# Substitutions in a nanobody directed at human carboxypeptidase Z

The nanobody covers a largely hydrophobic surface of human carboxypeptidase Z (CPZ), formed by helices and an adjoining loop, with polar and acidic groups among its aliphatic and aromatic side chains. All structures and outcomes here are computed predictions that have not been checked by experiment.

Target sequence: NPAGECHRPPAADSATCVDLQLRTCSDAAYNHTTFPNLLQHRSWEVVEASSEYILLSVLHQLLEGQCNPDLRLLGCAVLAPRCEGGWVRRPCRHICEGLREVCQPAFDAIDMAWPYFLDCHRYFTREDEGCYDP

Starting nanobody: QVQLQESGGGLVQPGGSLRLSCAASGFTFDDYGMSWVRQAPGEGREWVSSISSSGGDTWYADSVKGRFTIARDNVKNTLYLLMDSLKSDDTAVYYCAKPHSKGFWLPYDYWGQGTQVTVSS

In silico complex, binder last:
């Protein structure tokens, strides 16, 4: 049972893994992703113009040395999800939850809410559903 | 209708200065923090600077810190970006962006049309 992605029927695009080409995600542990991503963006142009992509740049700069690169890589798992054999692998929920707990003081210090697109229950799956650690 | 209109871009030599303006209408300007975001050819959008609703707090990307100054005039409903010591890497379309929520400056729900800044000798 592939992690999390079994809950939606494959579209034609979900059967196709493409090269990961986001510069900010070049250090991810995987090289292939798919479109649409977990936020339903359908191209690199759409991703790179999105508020979600911009927020990762902001967080990298404002929180440097505190929660990064783990926070950035978590965002990468949503914007450029791992694709294997035509299936999207979802990142593990417990990684998201643990990082949120560890990073909460840093977000409090800059008076910023946890990013809406990193909702641990919406985009991240449980270990017993075959998730991966980003 | 929310409208954001950038102006003040142009061609400038390295080391030069420009002042960008963003005229805002259709919302209560002083209830929202505001941001400048830029996009160079072939690149994703890059956050440049943000300012709180009152103007009391400002934030800058590392790449522009010390060279750019964000300001706002809440009487004229205008956001500014004062750019000094411009470099070729600053060449981009610059956008004014309004956040969705009061008290936050992300995520953005409205953008201007952009103004082109070109830094070349």
């Amino acid at each position: 049972n592939p992690a999390g992605e079994c809950h939606r029927p494959p579209a034609a695009d979900s059967a196709t893994c493409v090269d990961l080409q986001l510069r900010t995600c070049s250090d991810a542990a995987y090289n292939h992703t798919t479109f649409p991503n977990l936020l339903q963006h359908r191209s690199w142009e759409v991703v790179e113009a999105s508020s979600e992509y911009i927020l990762l740049s902001v967080l990298h700069q404002l929180l440097e040395g505190q929660c990064n690169p783990d926070l950035r890589l978590l965002g990468c798992a949503v914007l450029a999800p791992r694709c294997e054999g035509g299936w999207v692998r979802r990142p593990c929920r417990h990684i998201c939850e643990g990082l949120r707990e560890v990073c909460q003081p840093a977000f409090d210090a800059i008076d910023m809410a946890w990013p809406y697109f990193l909702d641990c229950h919406r985009y991240f799956t449980r270990e017993d559903e075959g998730c991966y650690d980003p | 209708q929310v409208q954001l209109q950038e102006s003040g871009g142009g061609l400038v030599q390295p080391g030069g200065s420009l002042r960008l303006s963003c005229a805002a209408s259709g919302f209560t300007f002083d209830d929202y923090g505001m941001s400048w975001v830029r996009q160079a050819p072939g690149e994703g959008r890059e956050w440049v600077s943000s300012i709180s609703s009152s103007g009391g707090d400002t934030w800058y990307a590392d790449s522009v810190k010390g060279r750019f100054t964000i300001a706002r005039d809440n009487v004229k409903n205008t956001l500014y970006l004062l750019m000094d010591s411009l470099k070729s890497d600053d060449t981009a379309v610059y956008y004014c962006a309004k956040p969705h929520s009061k008290g936050f400056w992300l995520p953005y729900d409205y953008w201007g049309q952009g103004t082109q800044v070109t830094v070349s000798s």

Residues are numbered sequentially along each chain, not by an antibody scheme. Substitutions are always in the nanobody, and target residues are marked CPZ. Each mutant is made from, and compared with, the template: the highest-ranking design up to that point.

## 1. Trp59→Ile/Leu106→Phe

In the starting design, Trp59 of CDR2 rests against CPZ Leu62, and Leu106 of CDR3 against CPZ Leu55 and Val58. The mutant ranks lower and is set aside. The model cannot place it reliably, so contacts offer no explanation and neither substitution can be blamed alone.

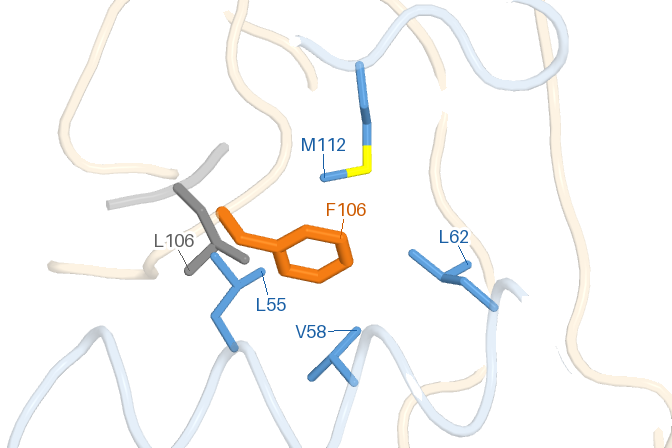
Leu106→Phe beside CPZ Leu55, Val58 and Leu62, with the old side chain gray, the new one orange and target residues blue. In every panel, a dashed line is a polar contact in that particular model; the text counts only contacts that most of the models share.

## 2. Pro107→His

Pro107 of CDR3 lies against CPZ Tyr116. Histidine comes out behind in the prediction, and proline stays. No dependable binding mode emerges, but proline may both stiffen the loop and give the tyrosine ring a compact nonpolar partner.

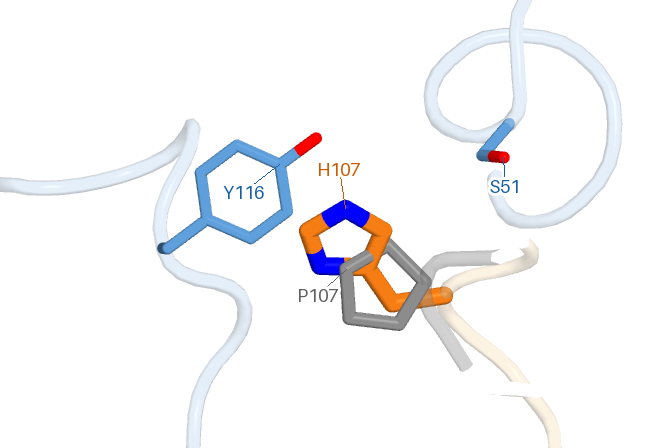
Pro107→His with CPZ Ser51 and Tyr116.

## 3. Trp105→Phe

Trp105 of CDR3 touches CPZ Val58, Leu62 and Met112. The ranking is essentially unchanged, and the template is retained. Phenylalanine meets CPZ Leu55 and Leu62 as the nanobody shifts. Framework Arg45 loses its contacts while Asp62, Phe104 and Leu106 gain others, so gains and losses may cancel.

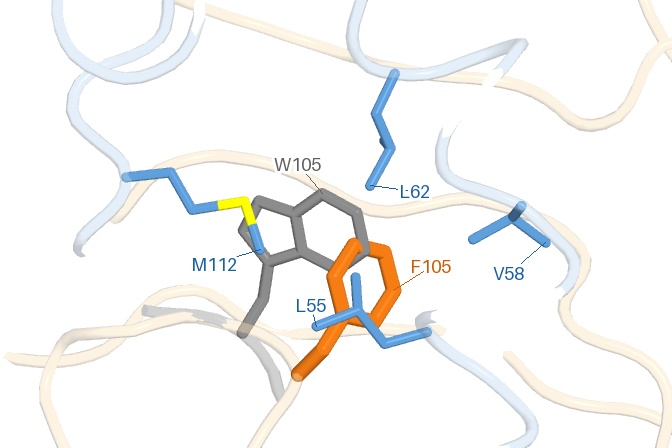
Trp105→Phe among CPZ Leu55, Val58, Leu62 and Met112, with the old nanobody superimposed on the new pose.

## 4. Leu106→Phe/Tyr108→Trp

Leu106 contacts CPZ Leu55 and Val58, while Tyr108, also in CDR3, hydrogen-bonds through its backbone to CPZ Ser51. This pair ranks higher and becomes the template. Phe106 reaches CPZ Ser51, Leu55, Tyr116 and Phe117, and Trp108 keeps the hydrogen bond while covering CPZ Ser51 and Ile54. The larger rings probably bury more nonpolar surface, although this mutant does not separate their contributions.

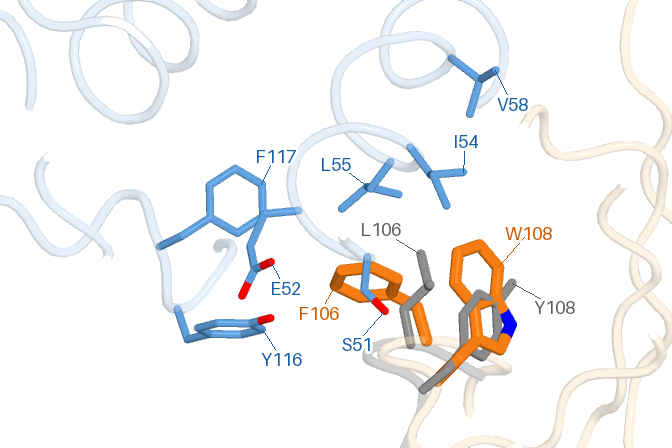
Leu106→Phe/Tyr108→Trp with CPZ Ser51, Ile54, Leu55, Tyr116 and Phe117.

## 5. Trp105→His/Trp108→Tyr

In the new template, Trp105 leans on CPZ Leu62, and Trp108 on CPZ Ser51 and Ile54. The mutant falls far behind in the prediction and is dropped. It has no trustworthy placement to inspect. Both new rings are smaller and more polar, and either could be responsible.

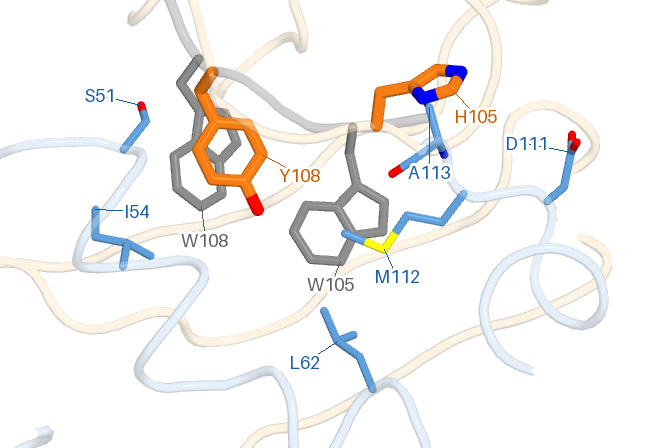
Trp105→His/Trp108→Tyr near CPZ Ser51, Ile54, Leu62 and Met112.

## 6. Trp105→Phe/Trp108→Tyr

The same tryptophans, over CPZ Leu62 and CPZ Ser51 and Ile54, are replaced, now with a nonpolar ring at 105. This mutant also ranks far lower, so both are retained. Its position on CPZ is again uncertain. Since Phe105 is tolerated in mutant 3, the cost may come from losing Trp108 or from the changed context of the loop.

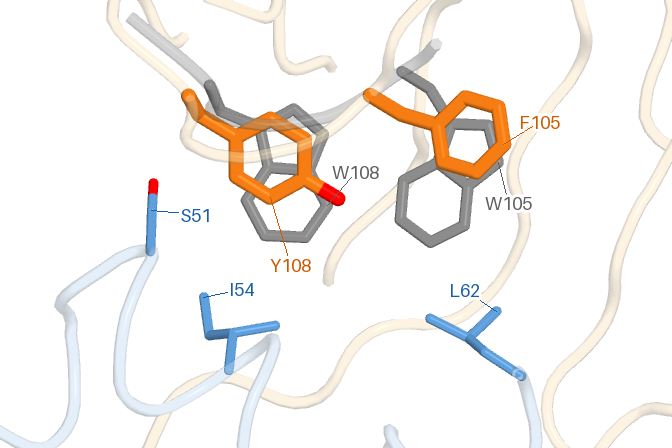
Trp105→Phe/Trp108→Tyr with CPZ Ser51, Ile54 and Leu62.

## 7. Phe104→Tyr

Phe104 of CDR3 sits on CPZ Met112. Tyrosine comes out far ahead in the prediction and is carried forward. It lies along CPZ Asp111, Met112 and Ala113, while Trp59 gains contact with CPZ Ile110 and Asp111. A hydroxyl-bearing ring plausibly suits this partly polar loop. The gain comes even though Trp108 loses its backbone hydrogen bond and nanobody Asp57 approaches the similarly charged CPZ Asp111.

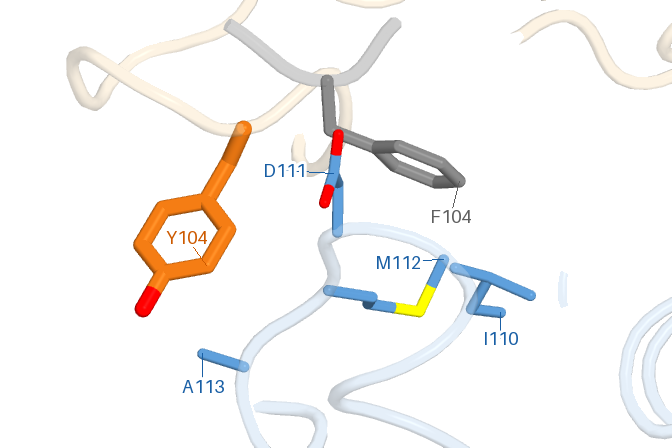
Phe104→Tyr beside CPZ Ile110, Asp111, Met112 and Ala113.

## 8. Tyr104→Asp

Tyr104 spans CPZ Asp111 to Ala113. With aspartate the design ranks far lower, and tyrosine remains. Asp104 makes no lasting contact with the target. Polarity alone seems insufficient: the short side chain lacks a ring to cover CPZ Met112, and its charge may be repelled by CPZ Asp111.

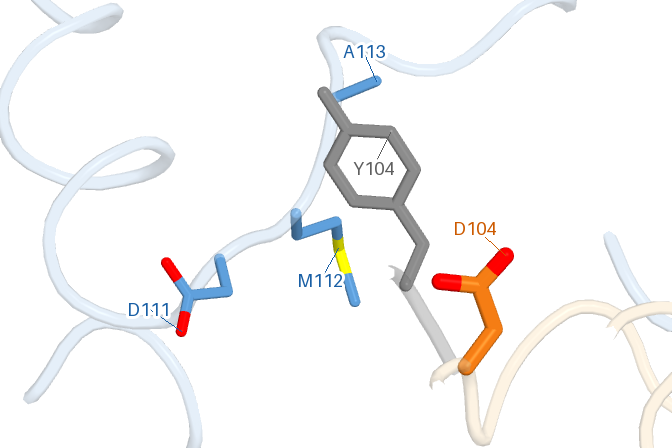
Tyr104→Asp with CPZ Asp111, Met112 and Ala113.

## 9. Phe106→Leu

Phe106 now nestles among CPZ Ser51, Leu55, Met112, Tyr116 and Phe117. Restoring leucine puts the mutant far behind in the prediction, so the template stands. Leu106 reaches only CPZ Leu55 and Met112. This single substitution isolates the value of phenylalanine, which probably lies in bridging the target helix and the aromatic residues of the loop.

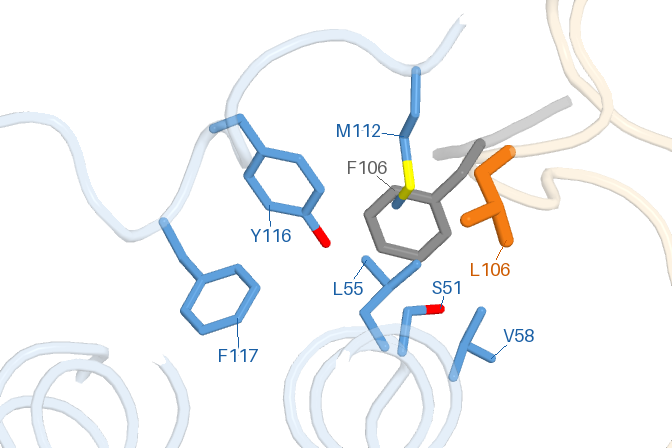
Phe106→Leu among CPZ Leu55, Met112, Tyr116 and Phe117.

## 10. Trp105→Asn

Trp105 presses against CPZ Leu62 and Met112 and hydrogen-bonds to the backbone of CPZ Ile110. Asparagine ranks far lower and is not kept. The model finds no convincing arrangement for this complex. An amide can donate a hydrogen bond, but presumably cannot match the reach or nonpolar face of an indole.

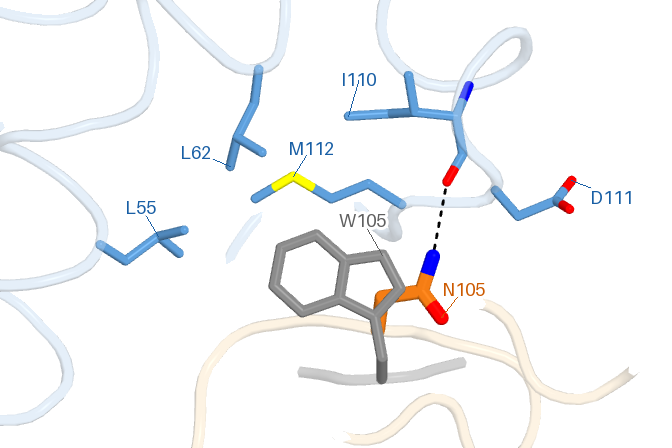
Trp105→Asn near CPZ Leu62, Ile110 and Met112.

## 11. Asp57→Arg

Asp57 of CDR2 lies close to CPZ Asp111, bringing two negative charges together. Arginine comes out ahead in the prediction and joins the template. It forms a salt bridge with CPZ Asp111 and a hydrogen bond to the backbone of CPZ Ala109. Turning a repulsion into an attraction is the likely reason.

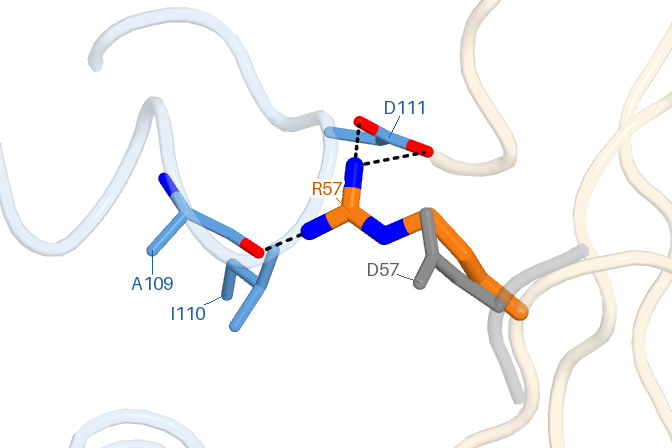
Asp57→Arg with CPZ Ala109, Ile110 and Asp111.

## 12. Trp105→Val

Trp105 still engages CPZ Leu62, Met112 and the Ile110 backbone. The valine mutant ranks far lower and is discarded. Val105 finds no stable partner, the nanobody shifts, and both Trp59 and Tyr104 leave CPZ Asp111. Hydrophobicity without the size of a ring appears inadequate here.

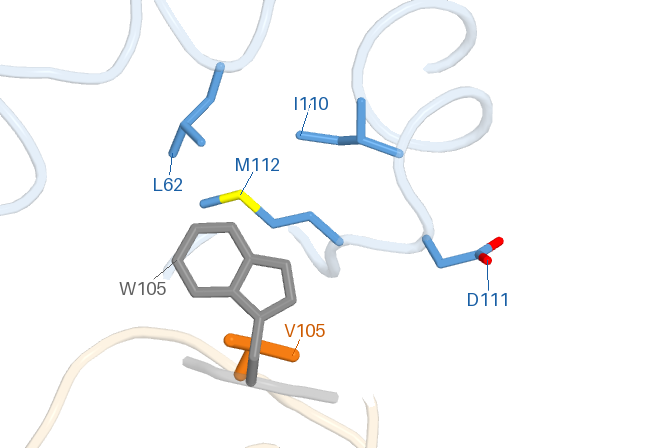
Trp105→Val beside CPZ Leu62, Ile110, Asp111 and Met112.

## 13. Trp59→Lys

Trp59 covers CPZ Ile110 and Asp111. Lysine lands far behind in the prediction, leaving the template unchanged. In an altered orientation, Lys59 touches CPZ Leu62 and forms a salt bridge with CPZ Glu64, while Arg57 and Asp62 lose their hydrogen bonds to CPZ Ala109 and Gln61, respectively. The new charge pair apparently does not repay the loss of these bonds and of the indole's packing.

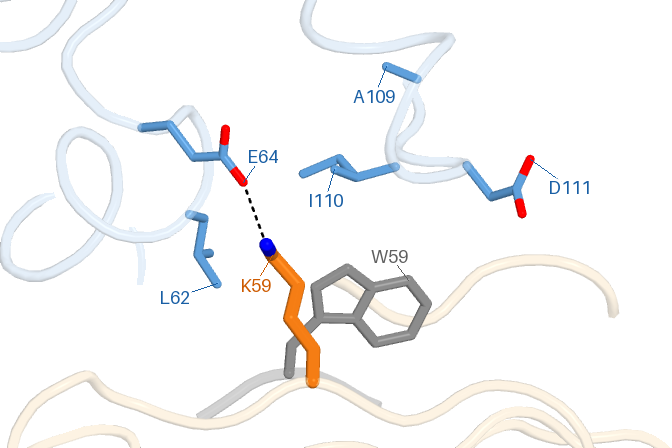
Trp59→Lys with CPZ Leu62, Glu64, Ile110 and Asp111.

## 14. Phe106→Asn/Trp108→Tyr

Phe106 occupies the patch around CPZ Leu55, Tyr116 and Phe117, and Trp108 lies over CPZ Ser51 and Ile54. The mutant ranks lower and is not adopted. Asn106 only grazes CPZ Leu55, whereas Tyr108 keeps both of tryptophan's partners and adds a backbone hydrogen bond to CPZ Ser51. Arg57 also loses its salt bridge. Reduced packing at 106 is a plausible cause, consistent with mutant 9, but the two substitutions are not separated here.

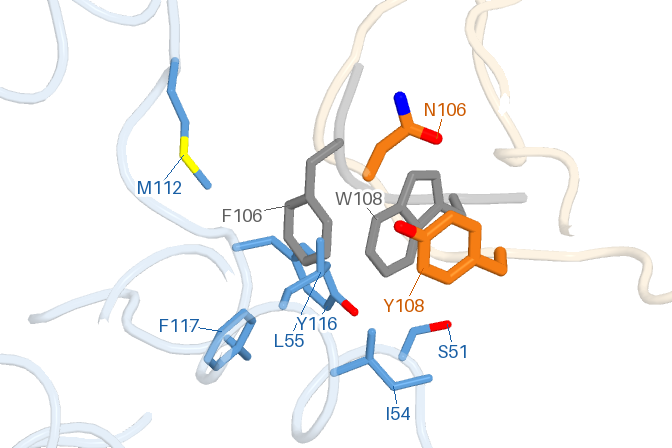
Phe106→Asn/Trp108→Tyr among CPZ Ser51, Ile54, Leu55, Tyr116 and Phe117.

## The final design and the preferences of this surface

The best design overall is mutant 11, which carries Asp57→Arg/Phe104→Tyr/Leu106→Phe/Tyr108→Trp. It ranks far higher than the starting nanobody, and its interface is modelled with confidence.

Final nanobody: QVQLQESGGGLVQPGGSLRLSCAASGFTFDDYGMSWVRQAPGEGREWVSSISSSGGRTWYADSVKGRFTIARDNVKNTLYLLMDSLKSDDTAVYYCAKPHSKGYWFPWDYWGQGTQVTVSS

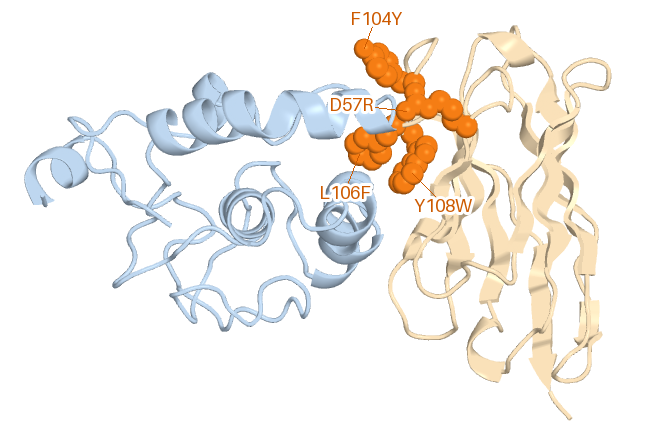
The final complex, with CPZ pale blue, the nanobody pale orange and side chains that differ from the start as orange spheres.

The predictions favor a run of ring-shaped side chains in CDR3. Tyr104 lies against CPZ Asp111 and Met112, and Trp105 combines packing on CPZ Leu62 and Met112 with a hydrogen bond to the target backbone. Phe106 links CPZ Leu55 to Tyr116 and Phe117, and Pro107 also meets CPZ Tyr116. Trp108 covers CPZ Ser51 and Ile54, although it is never varied alone and its own contribution is less certain.

In CDR2, the predictions favor a positive charge at 57, facing CPZ Asp111, and tryptophan at 59, over CPZ Ile110. Framework Arg45, Trp47 and Asp62 complete the modelled interface but are untested.

The changes to avoid are acidic side chains near CPZ Asp111, non-aromatic replacements at 104 to 106, histidine at 107 and lysine at 59. On this surface, the predictions reward a salt bridge added alongside aromatic packing and penalize one that replaces it.